User: The target is an AsnC family transcriptional regulator from Paracoccaceae: MHCVFVQFRCTPGKTYEVARAIYDREIVSELFSTSGDWDLIAKVYIPADEDVGHYLSENLFGVPDIVRTLTTMTFKAF

The starting antibody Fv, numbered sequentially along each chain, is: VH: QVQLQESGPGLVKPSETLSLTCTVSGYTISIDNAQGWIRQPPGKGLEWIGSISVWGYTYYNPSLKTRVTISVDTSKNQFSLKLSSVTAADTAVYYCARLPRLRHSETGNLYSVLDIWGQGTMVTVSS VL: QSALTQPPSASGSPGQSVTISCTGTSSGGVDLNYLSWYQQHPGKAPKLMIYEVSKRPSGVPDRFSGSKSGNTASLTVSGLQAEDEADYYCSSRLSGPRSVFGGGTKLTVL

Here is the predicted structure of the unmutated complex.
């Protein structure tokens, strides 16, 4: 399993609608609204044999009102 | 007790729309579950049709996507299936089912399974 | 690509163990970490027997067990009884909340 974090910038006023749609896709472990330059952060565990970019594009990035994303790969949990 | 019951016409003419309703009792359609439709042609295997969440988000089998519509009415605790332009190949037993939202024990990832099924209703497509 | 493959049939004698396989394709987008098994008697609705590879819902006897190795999940029925004669389907998630079923295995109790 790959563990990645994805931050989302949403269309103004659409953050909770986007969060609901992301949650409904049933792939996230955790999802939070955040302050600052990003509106949401998700923790996602992805099968080790999947391409991370393709997996996220197929399952998450099709949700309307996502303006931009930042994916942070992880290597080791402590 | 949790129960799902399919209802609708058992006979549909070719090119018309198959329409079924699933009535839910013993639980409330909510964020905690999605609702699904599955079919089984006589003597054949199970085929997933699609699902709907309480928010109205739908997920369809790609082979049926152009002809299928699933909807939900939370005020009646019901959800429905419409399949347009039917042919003899659409003759099957149609099941509705509950998809509870679960968390994977190792990762916490959300997923769902078909934990409770209706009894099924036979729909025949014939002239 | 996203198929689950099961043998069309399996058989065993009362009291023995039988294993039914379910193989995913490596290119298919099927995630076996979410693999479930359903039992279906003739004329009846399917019943969930195993979820998350190896977990049993309440009311399912412990003689039904599930496992996974590589791209293959397995359902093992031990202490085989006449009532275990049924069709068995594996299922797992495809992309997001979409599901796919294997073709089914008819288990015969000899």
């Amino acid at each position: 399993m790959h563990c990645v974090f994805v931050q989302f910038r949403c269309t103004p006023g659409k953050t909770y609608e986007v969060a609901r749609a992301i949650y409904d896709r049933e792939i996230v472990s955790e999802l939070f609204s955040t302050s600052g330059d990003w509106d949401l952060i998700a923790k996602v565990y992805i099968p080790a044999d999947e391409d991370v970019g393709h997996y996220l594009s197929e399952n998450l990035f099709g949700v309307p009102d996502i303006v931009r994303t930042l994916t942070t790969m992880t290597f080791k949990a402590f | 007790q949790v129960q799902l019951q399919e209802s609708g016409p058992g006979l549909v003419k070719p090119s018309e729309t198959l329409s079924l309703t699933c009535t839910v009792s013993g639980y409330t359609i909510s964020i905690d579950n999605a609702q699904g439709w599955i079919r089984q042609p006589p003597g054949k295997g199970l085929e997933w049709i699609g699902s709907i969440s309480v928010w109205g988000y739908t997920y369809y089998n790609p082979s049926l996507k152009t002809r299928v519509t699933i909807s939900v009415d939370t005020s009646k605790n019901q959800f429905s299936l419409k399949l347009s332009s039917v042919t003899a190949a659409d003759t099957a037993v149609y099941y509705c089912a509950r998809l509870p939202r679960l968390r994977h024990s190792e990762t916490g990832n959300l997923y769902s399974v078909l934990d409770i099924w209706g009894q099924g209703t036979m729909v025949t497509v014939s002239s | 690509q996203s198929a689950l493959t099961q043998p069309p049939s399996a058989s065993g004698s009362p009291g023995q163990s039988v294993t039914i396989s379910c193989t995913g394709t490596s290119s298919g987008g099927v995630d076996l970490n979410y693999l479930s098994w359903y039992q279906q008697h003739p004329g009846k609705a399917p019943k969930l027997m195993i979820y998350e590879v190896s977990k049993r819902p309440s009311g399912v006897p412990d003689r039904f067990s599930g496992s996974k190795s590589g791209n293959t999940a397995s359902l093992t029925v031990s202490g085989l009884q006449a009532e275990d004669e049924a069709d068995y389907y594996c299922s797992s998630r495809l992309s997001g909340p979409r599901s796919v079923f294997g073709g089914g295995t008819k288990l015969t109790v000899l």

Advisor: Every structure and binding outcome here is computed, not measured.

User: The first trial pairs heavy-chain R103L and S112A. Arg103 hydrogen-bonds to the backbone of target Ser29, and Ser112 to target Glu26. Is the variant predicted to bind more strongly?

Advisor: No, it appears to bind far more weakly, with no reliable pose. Neither new side chain can hydrogen-bond, which may explain it. The starting design remains the parent.

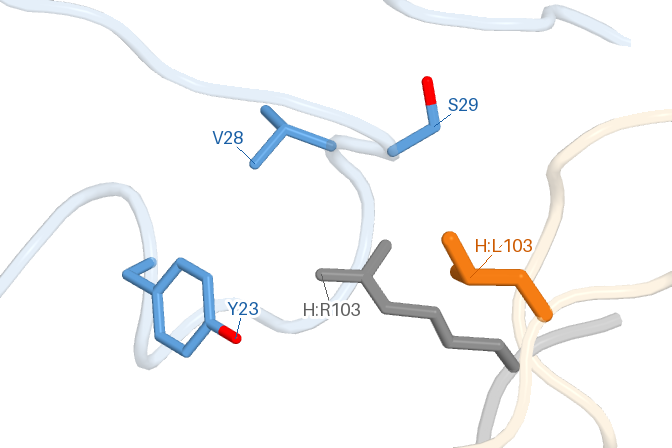
Heavy-chain R103L near target Tyr23, Val28 and Ser29, with the old side chain gray, the new one orange and target residues blue. Dashes in these pictures mark polar contacts in a single prediction; the discussion ignores those that don't recur across predictions.

User: Light-chain Asp31 rests against target Pro47, while light-chain Ser95 grazes target Glu58 and Asn59. Is predicted binding better after D31L and S95N, or not?

Advisor: Not better; about unchanged, so the parent stays. Leu31 only brushes target Pro47 and Tyr55, and Asn95 is as loosely engaged as serine, suggesting peripheral roles.

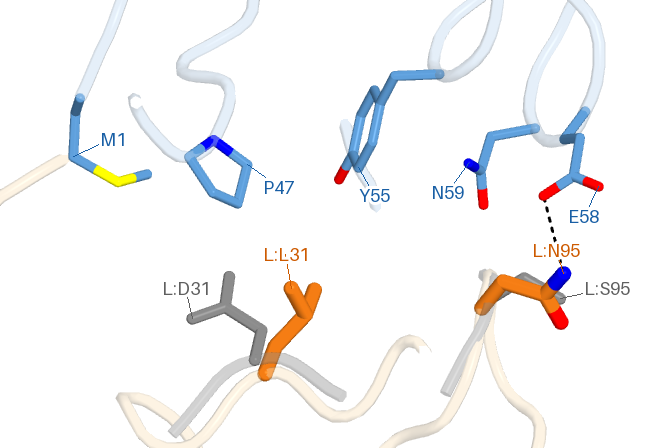
Light-chain S95N and D31L with target Met1, Pro47, Tyr55, Glu58 and Asn59.

User: Heavy-chain Ser53 hydrogen-bonds to target Asp24; light-chain Tyr34 has no stable contact. Up, down or flat: how do S53D and Y34N affect predicted binding?

Advisor: Down, sharply, and no dependable pose emerges. An aspartate facing target Asp24 probably repels it, though Y34N may contribute.

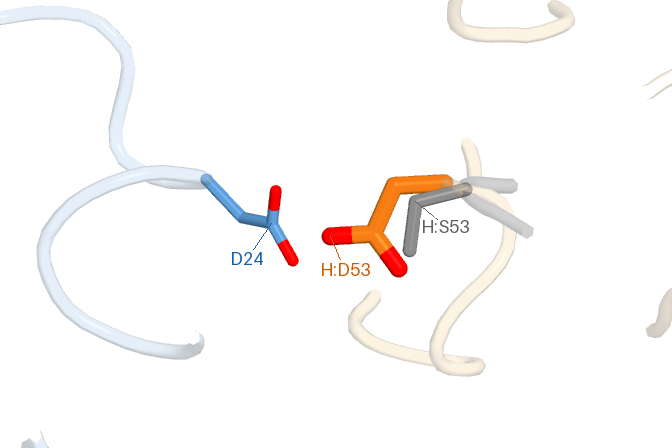
Heavy-chain S53D beside target Asp24.

User: Heavy-chain Asn109 lies against target Tyr45 and hydrogen-bonds to its backbone. Does N109D, with light-chain S95L at that lightly touching serine, cost any predicted binding?

Advisor: Yes, a great deal, and the pose becomes uncertain. Aspartate lacks asparagine's hydrogen-donating amide and may suit that backbone poorly, but the substitutions aren't separated.

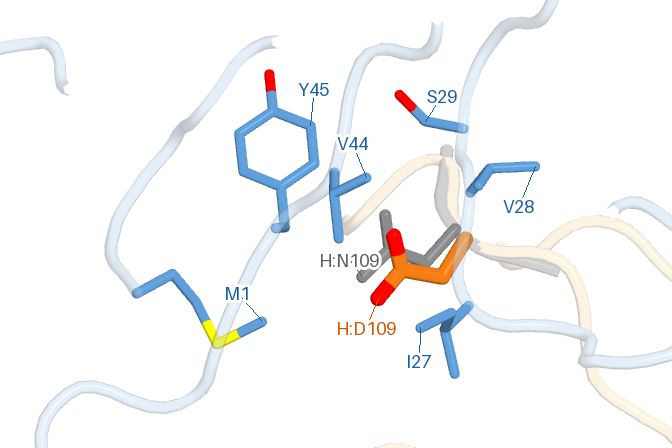
Heavy-chain N109D among target Met1, Ile27, Val28, Ser29, Val44 and Tyr45.

User: Heavy-chain Thr107 touches target Tyr45, and its backbone bonds to target Ser29. Heavy-chain Leu110 contacts target Tyr23 and Glu26 and pairs backbones with Val28. Do T107R and L110S enhance predicted affinity over the parent?

Advisor: No, it is greatly diminished, without a trustworthy pose. Arginine may crowd this CDR-H3 stretch, while serine may be too small to cover target Tyr23.

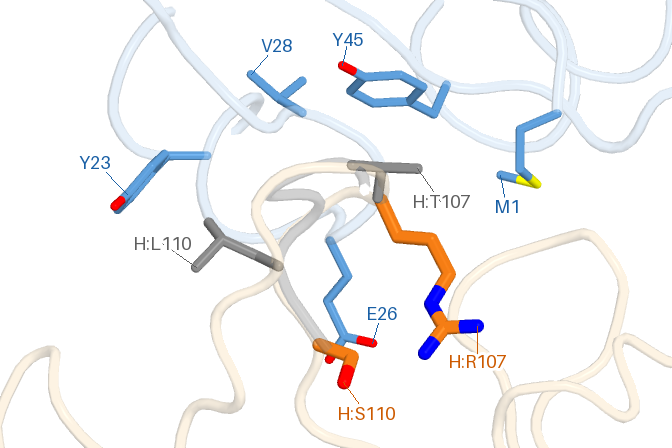
Heavy-chain T107R and L110S with target Met1, Tyr23, Glu26, Val28 and Tyr45.

User: Heavy-chain Tyr57 sits against target Ala21 and Asp24. Can Y57M be regarded as beneficial for predicted engagement?

Advisor: No, it is detrimental. Met57 reaches only Asp24, and neighboring heavy-chain Tyr59 loses its hydrogen bonds to that residue. Tyrosine probably both covers this target helix and steadies its neighbor.

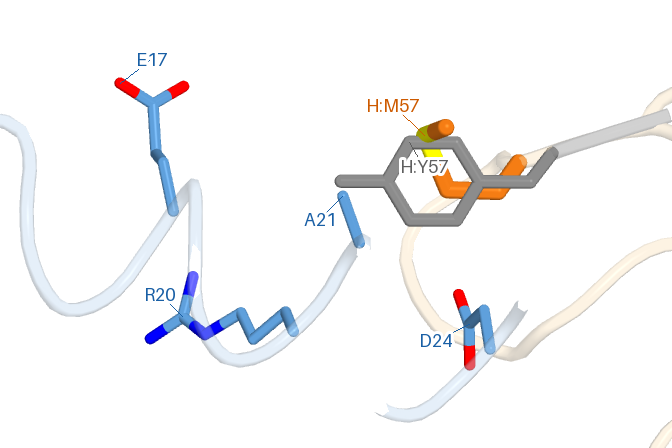
Heavy-chain Y57M with target Glu17, Arg20, Ala21 and Asp24.

User: Heavy-chain S53K and S112A replace the serines bonded to target Asp24 and Glu26, respectively. Is this variant predicted to bind more strongly?

Advisor: No, far more weakly. Lys53 bonds to Asp24's backbone and forms a salt bridge with Glu26, but Ala112 hardly reaches Glu26. Heavy-chain Arg101 loses Glu26, and heavy-chain Tyr59 its bond to Asp24's side chain. The new charge seems to displace existing partners.

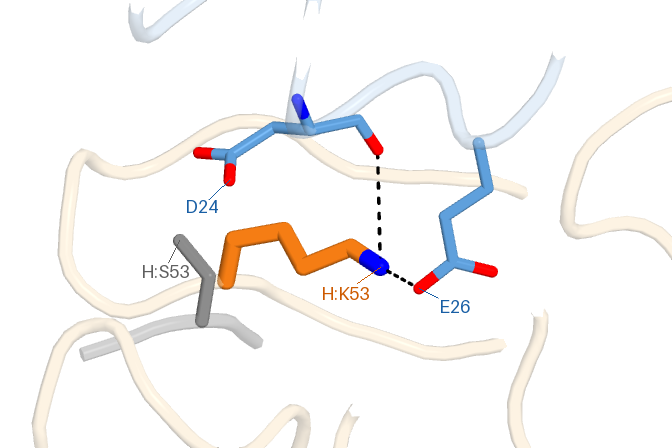
Heavy-chain S53K with target Asp24 and Glu26.

User: Next come heavy-chain W55R and Y57F with light-chain D31N. Trp55 leans on target Arg20, Tyr57 on target Ala21 and Asp24, and Asp31 on target Pro47. Is predicted binding better, or not?

Advisor: Not. It's much worse. Arg55 forms a salt bridge with Asp24 but sits near Arg20, a likely repulsion. Phe57 keeps its packing, Asn31 just grazes Pro47, and heavy-chain Tyr59 again loses its bond to Asp24's side chain.

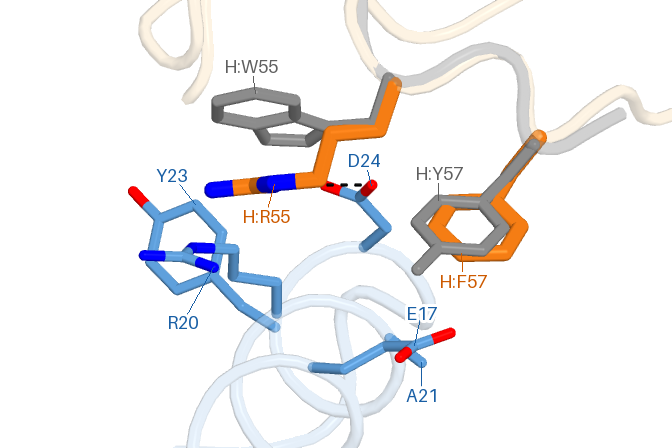
Heavy-chain Y57F and W55R with target Glu17, Arg20, Ala21, Tyr23 and Asp24.

User: Heavy-chain S53Y replaces the serine bonded to target Asp24, and light-chain D31T the aspartate on target Pro47. Is predicted binding up, down or flat?

Advisor: Far down. Tyr53 presses on target Asp24 and Glu26, hydrogen-bonding to the latter, while Thr31 loses steady contact. Heavy-chain Tyr59 loses a bond to Asp24 and heavy-chain Arg101 its packing on Glu26, suggesting crowding.

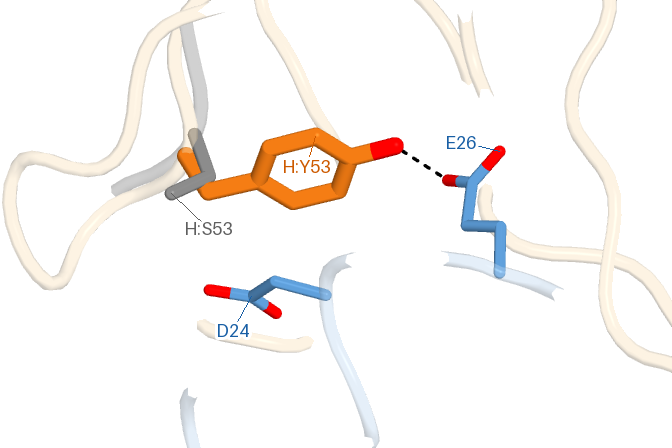
Heavy-chain S53Y with target Asp24 and Glu26.

User: Heavy-chain Arg103 bonds to target Ser29's backbone, and light-chain Gly96 bonds through its own backbone to target Asn59. Do R103N and G96L cost any predicted binding?

Advisor: Yes, much is lost, and no pose is convincing. Asparagine may be too short to reach Ser29, or leucine may distort the glycine-containing loop.

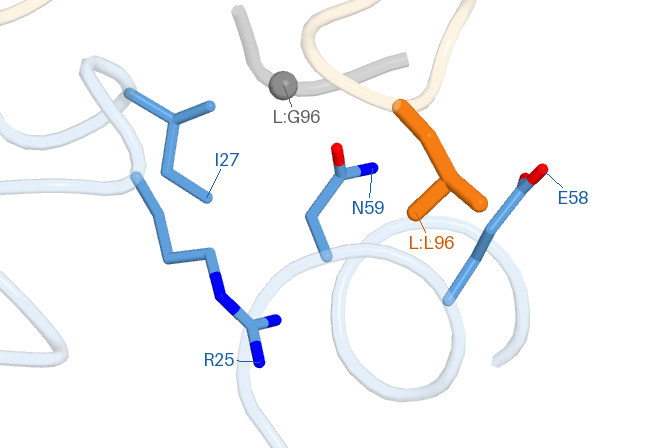
Light-chain G96L overlaid on the parent's pose, with target Arg25, Ile27, Glu58 and Asn59.

User: Light-chain Pro97 nestles against target Arg25 and Glu26. Does P97V enhance predicted affinity?

Advisor: Yes, it is enhanced, and this variant becomes the parent. Val97 touches the same residues, and heavy-chain Tyr59 even loses its bond to target Asp24's backbone, so contacts don't explain the gain. Removing proline's constraint may relax the loop.

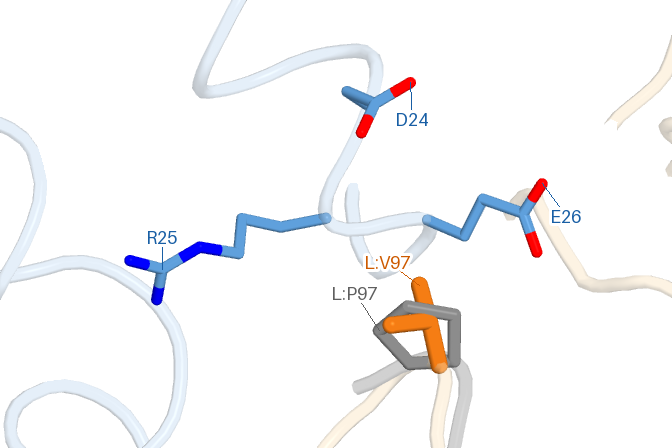
Light-chain P97V with target Asp24, Arg25 and Glu26.

User: Heavy-chain Tyr57 still covers target Ala21 and Asp24, and light-chain Val97 covers target Arg25 and Glu26. Are Y57F and V97L predicted to be beneficial?

Advisor: No, they are strongly detrimental. Phe57 adds contact with target Arg20, but Leu97 loses Arg25, and heavy-chain Tyr59 loses both its Asp24 bond and its Arg25 packing. The missing hydroxyl or the longer leucine could be unsettling this patch.

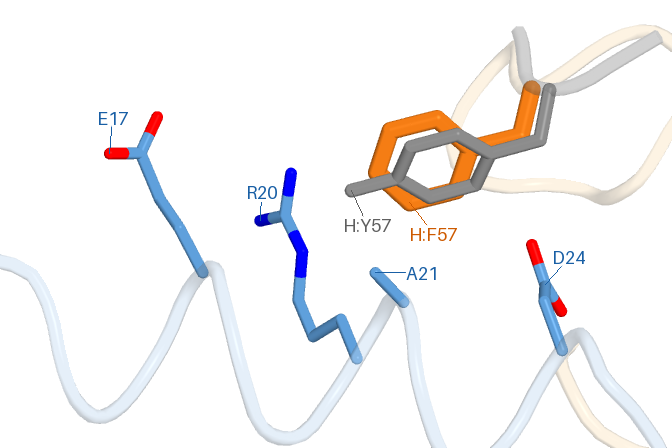
Heavy-chain Y57F with target Glu17, Arg20, Ala21 and Asp24.

User: Heavy-chain Ala34 makes no steady contact, and light-chain Ser95 skims target Asn59. With A34K and S95Y, is the variant predicted to bind more strongly?

Advisor: Yes, it appears to, and both substitutions carry forward. Lys34 forms a salt bridge with target Glu26, Tyr95 settles against target Glu58, and heavy-chain Tyr59 regains its bond to target Asp24's backbone. Both new side chains plausibly fill unused space, though neither is tested alone.

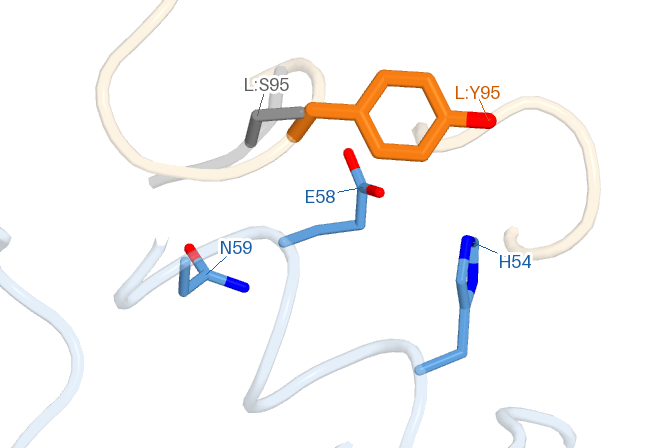
Light-chain S95Y with target His54, Glu58 and Asn59.

User: Heavy-chain Ser53 retains its bond to target Asp24, while heavy-chain Tyr111 scarcely meets target Glu26. Is predicted binding better after S53F and Y111P, or not?

Advisor: Not. It's far worse, with no reliable pose. Phenylalanine adds bulk and removes the bonding hydroxyl, and proline may bend CDR-H3.

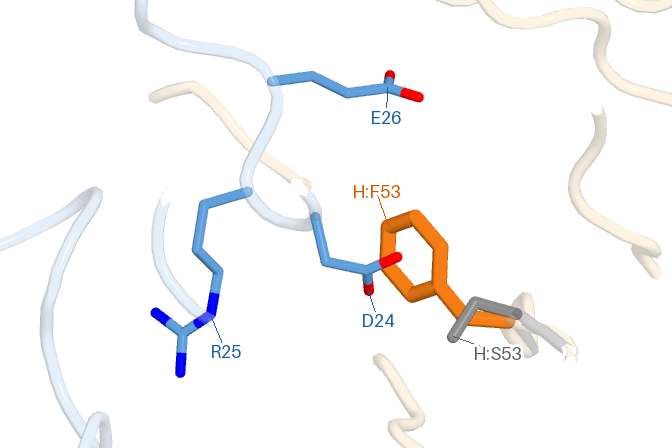
Heavy-chain S53F overlaid on the parent's pose, with target Asp24, Arg25 and Glu26.

User: Consider heavy-chain K34H, Y57F and G108D. Lys34 pairs with target Glu26. Tyr57 now hydrogen-bonds to target Arg20 besides its packing, and Gly108 brushes target Val28 and Ser29. Is predicted binding up, down or flat?

Advisor: Steeply down, with the pose unresolved. Mostly neutral histidine would weaken the salt bridge, phenylalanine lacks the hydroxyl, and aspartate may not fit glycine's space. Any could be responsible.

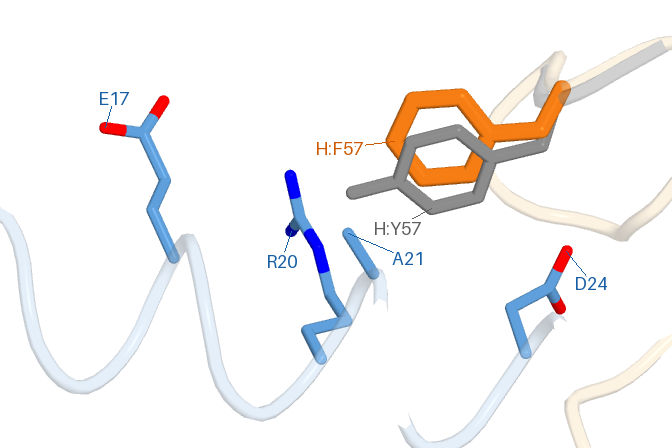
Heavy-chain Y57F overlaid on the parent's pose, with target Glu17, Arg20, Ala21 and Asp24.

User: Heavy-chain Tyr59 bonds to target Asp24 and touches target Arg25, as light-chain Val97 also touches Arg25. Heavy-chain Leu110 contacts target Tyr23, Glu26 and Val28. Do Y59E, L110H and V97A cost any predicted binding?

Advisor: No cost; binding roughly holds, and the parent stays. Glu59 forms a salt bridge with Arg25, and Ala97 touches Arg25 and Glu26. His110 keeps the Tyr23 packing and Val28 backbone pairing, adding another bond to that backbone. These gains may offset losses, including heavy-chain Arg101's salt bridge with Glu26.

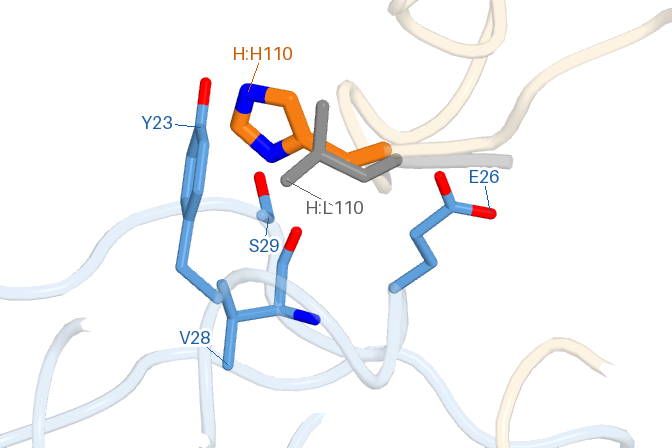
Heavy-chain L110H with target Tyr23, Glu26, Val28 and Ser29.

User: Heavy-chain Trp55 now spans target Arg20, Tyr23 and Asp24. Does W55Q enhance predicted affinity?

Advisor: No, it is greatly diminished. Gln55 only grazes Arg20 and Asp24, and new polar contacts elsewhere don't compensate. Since this substitution comes alone, it strongly suggests the broad ring matters against this helix.

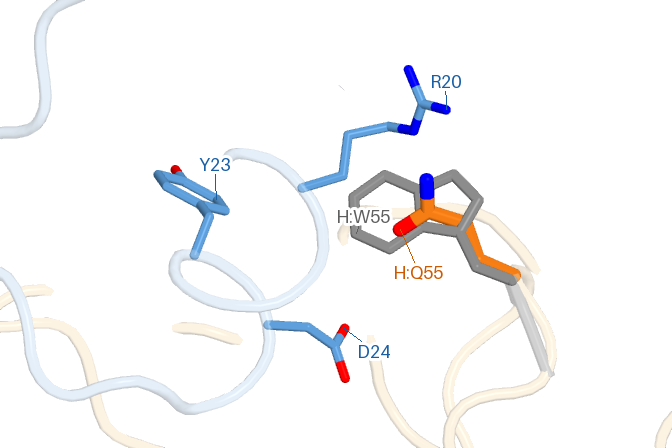
Heavy-chain W55Q with target Arg20, Tyr23 and Asp24.

User: Heavy-chain Pro100 has no stable contact, light-chain Asp31 rests on target Pro47, and light-chain Tyr34 skims target Met1. Are P100L, D31N and Y34I predicted to be beneficial?

Advisor: Yes, together they are, and all are kept. Leu100 and Ile34 make no steady contact, and Asn31 just brushes Pro47. The effect is probably indirect: heavy-chain Arg101 gains packing on target Glu26, and light-chain Arg93 gains bonds to target Asn59 and Arg25's backbone.

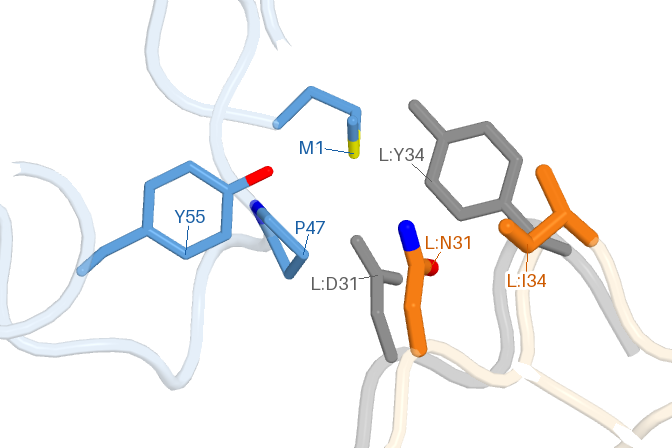
Light-chain D31N and Y34I with target Met1, Pro47 and Tyr55.

User: Which design is best overall?

Advisor: That last variant, with heavy-chain A34K and P100L and light-chain D31N, Y34I, S95Y and P97V. Its interface is confidently modelled, and it is predicted to bind far better than the start.

Its sequence is: VH: QVQLQESGPGLVKPSETLSLTCTVSGYTISIDNKQGWIRQPPGKGLEWIGSISVWGYTYYNPSLKTRVTISVDTSKNQFSLKLSSVTAADTAVYYCARLLRLRHSETGNLYSVLDIWGQGTMVTVSS VL: QSALTQPPSASGSPGQSVTISCTGTSSGGVNLNILSWYQQHPGKAPKLMIYEVSKRPSGVPDRFSGSKSGNTASLTVSGLQAEDEADYYCSSRLYGVRSVFGGGTKLTVL

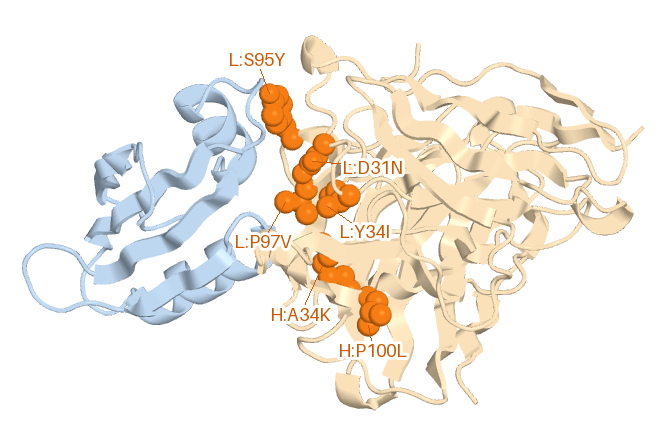
The final complex, with the target pale blue, the binder pale orange and side chains that differ from the start as orange spheres.

User: What does this target want from a binder?

Advisor: The predictions favor hydrogen-bond donors and positive charge around target Asp24 and Glu26, supplied by heavy-chain Ser53, Ser112, Lys34 and Arg101. Position 53 seems to need a small polar residue: every charged or bulky replacement fares badly, though always alongside another substitution.

The target helix from Arg20 to Asp24 favors heavy-chain Trp55 and Tyr57, the aromatics best supported by single substitutions. Heavy-chain Arg103, Thr107, Asn109 and Leu110 hold target Val28, Ser29 and Tyr45, largely through hydrogen bonds involving backbone. Heavy-chain positions 59 and 110 tolerate glutamate and histidine in one combination that supplies alternative contacts.

In the light chain, the predictions favor compact Val97 against target Arg25 and, less certainly, Tyr95 against target Glu58, while position 31 looks adaptable. They argue against placing like charges beside target Asp24 or Arg20, stripping the heavy-chain aromatics from that helix, or adding a salt bridge that displaces established contacts without making up for them.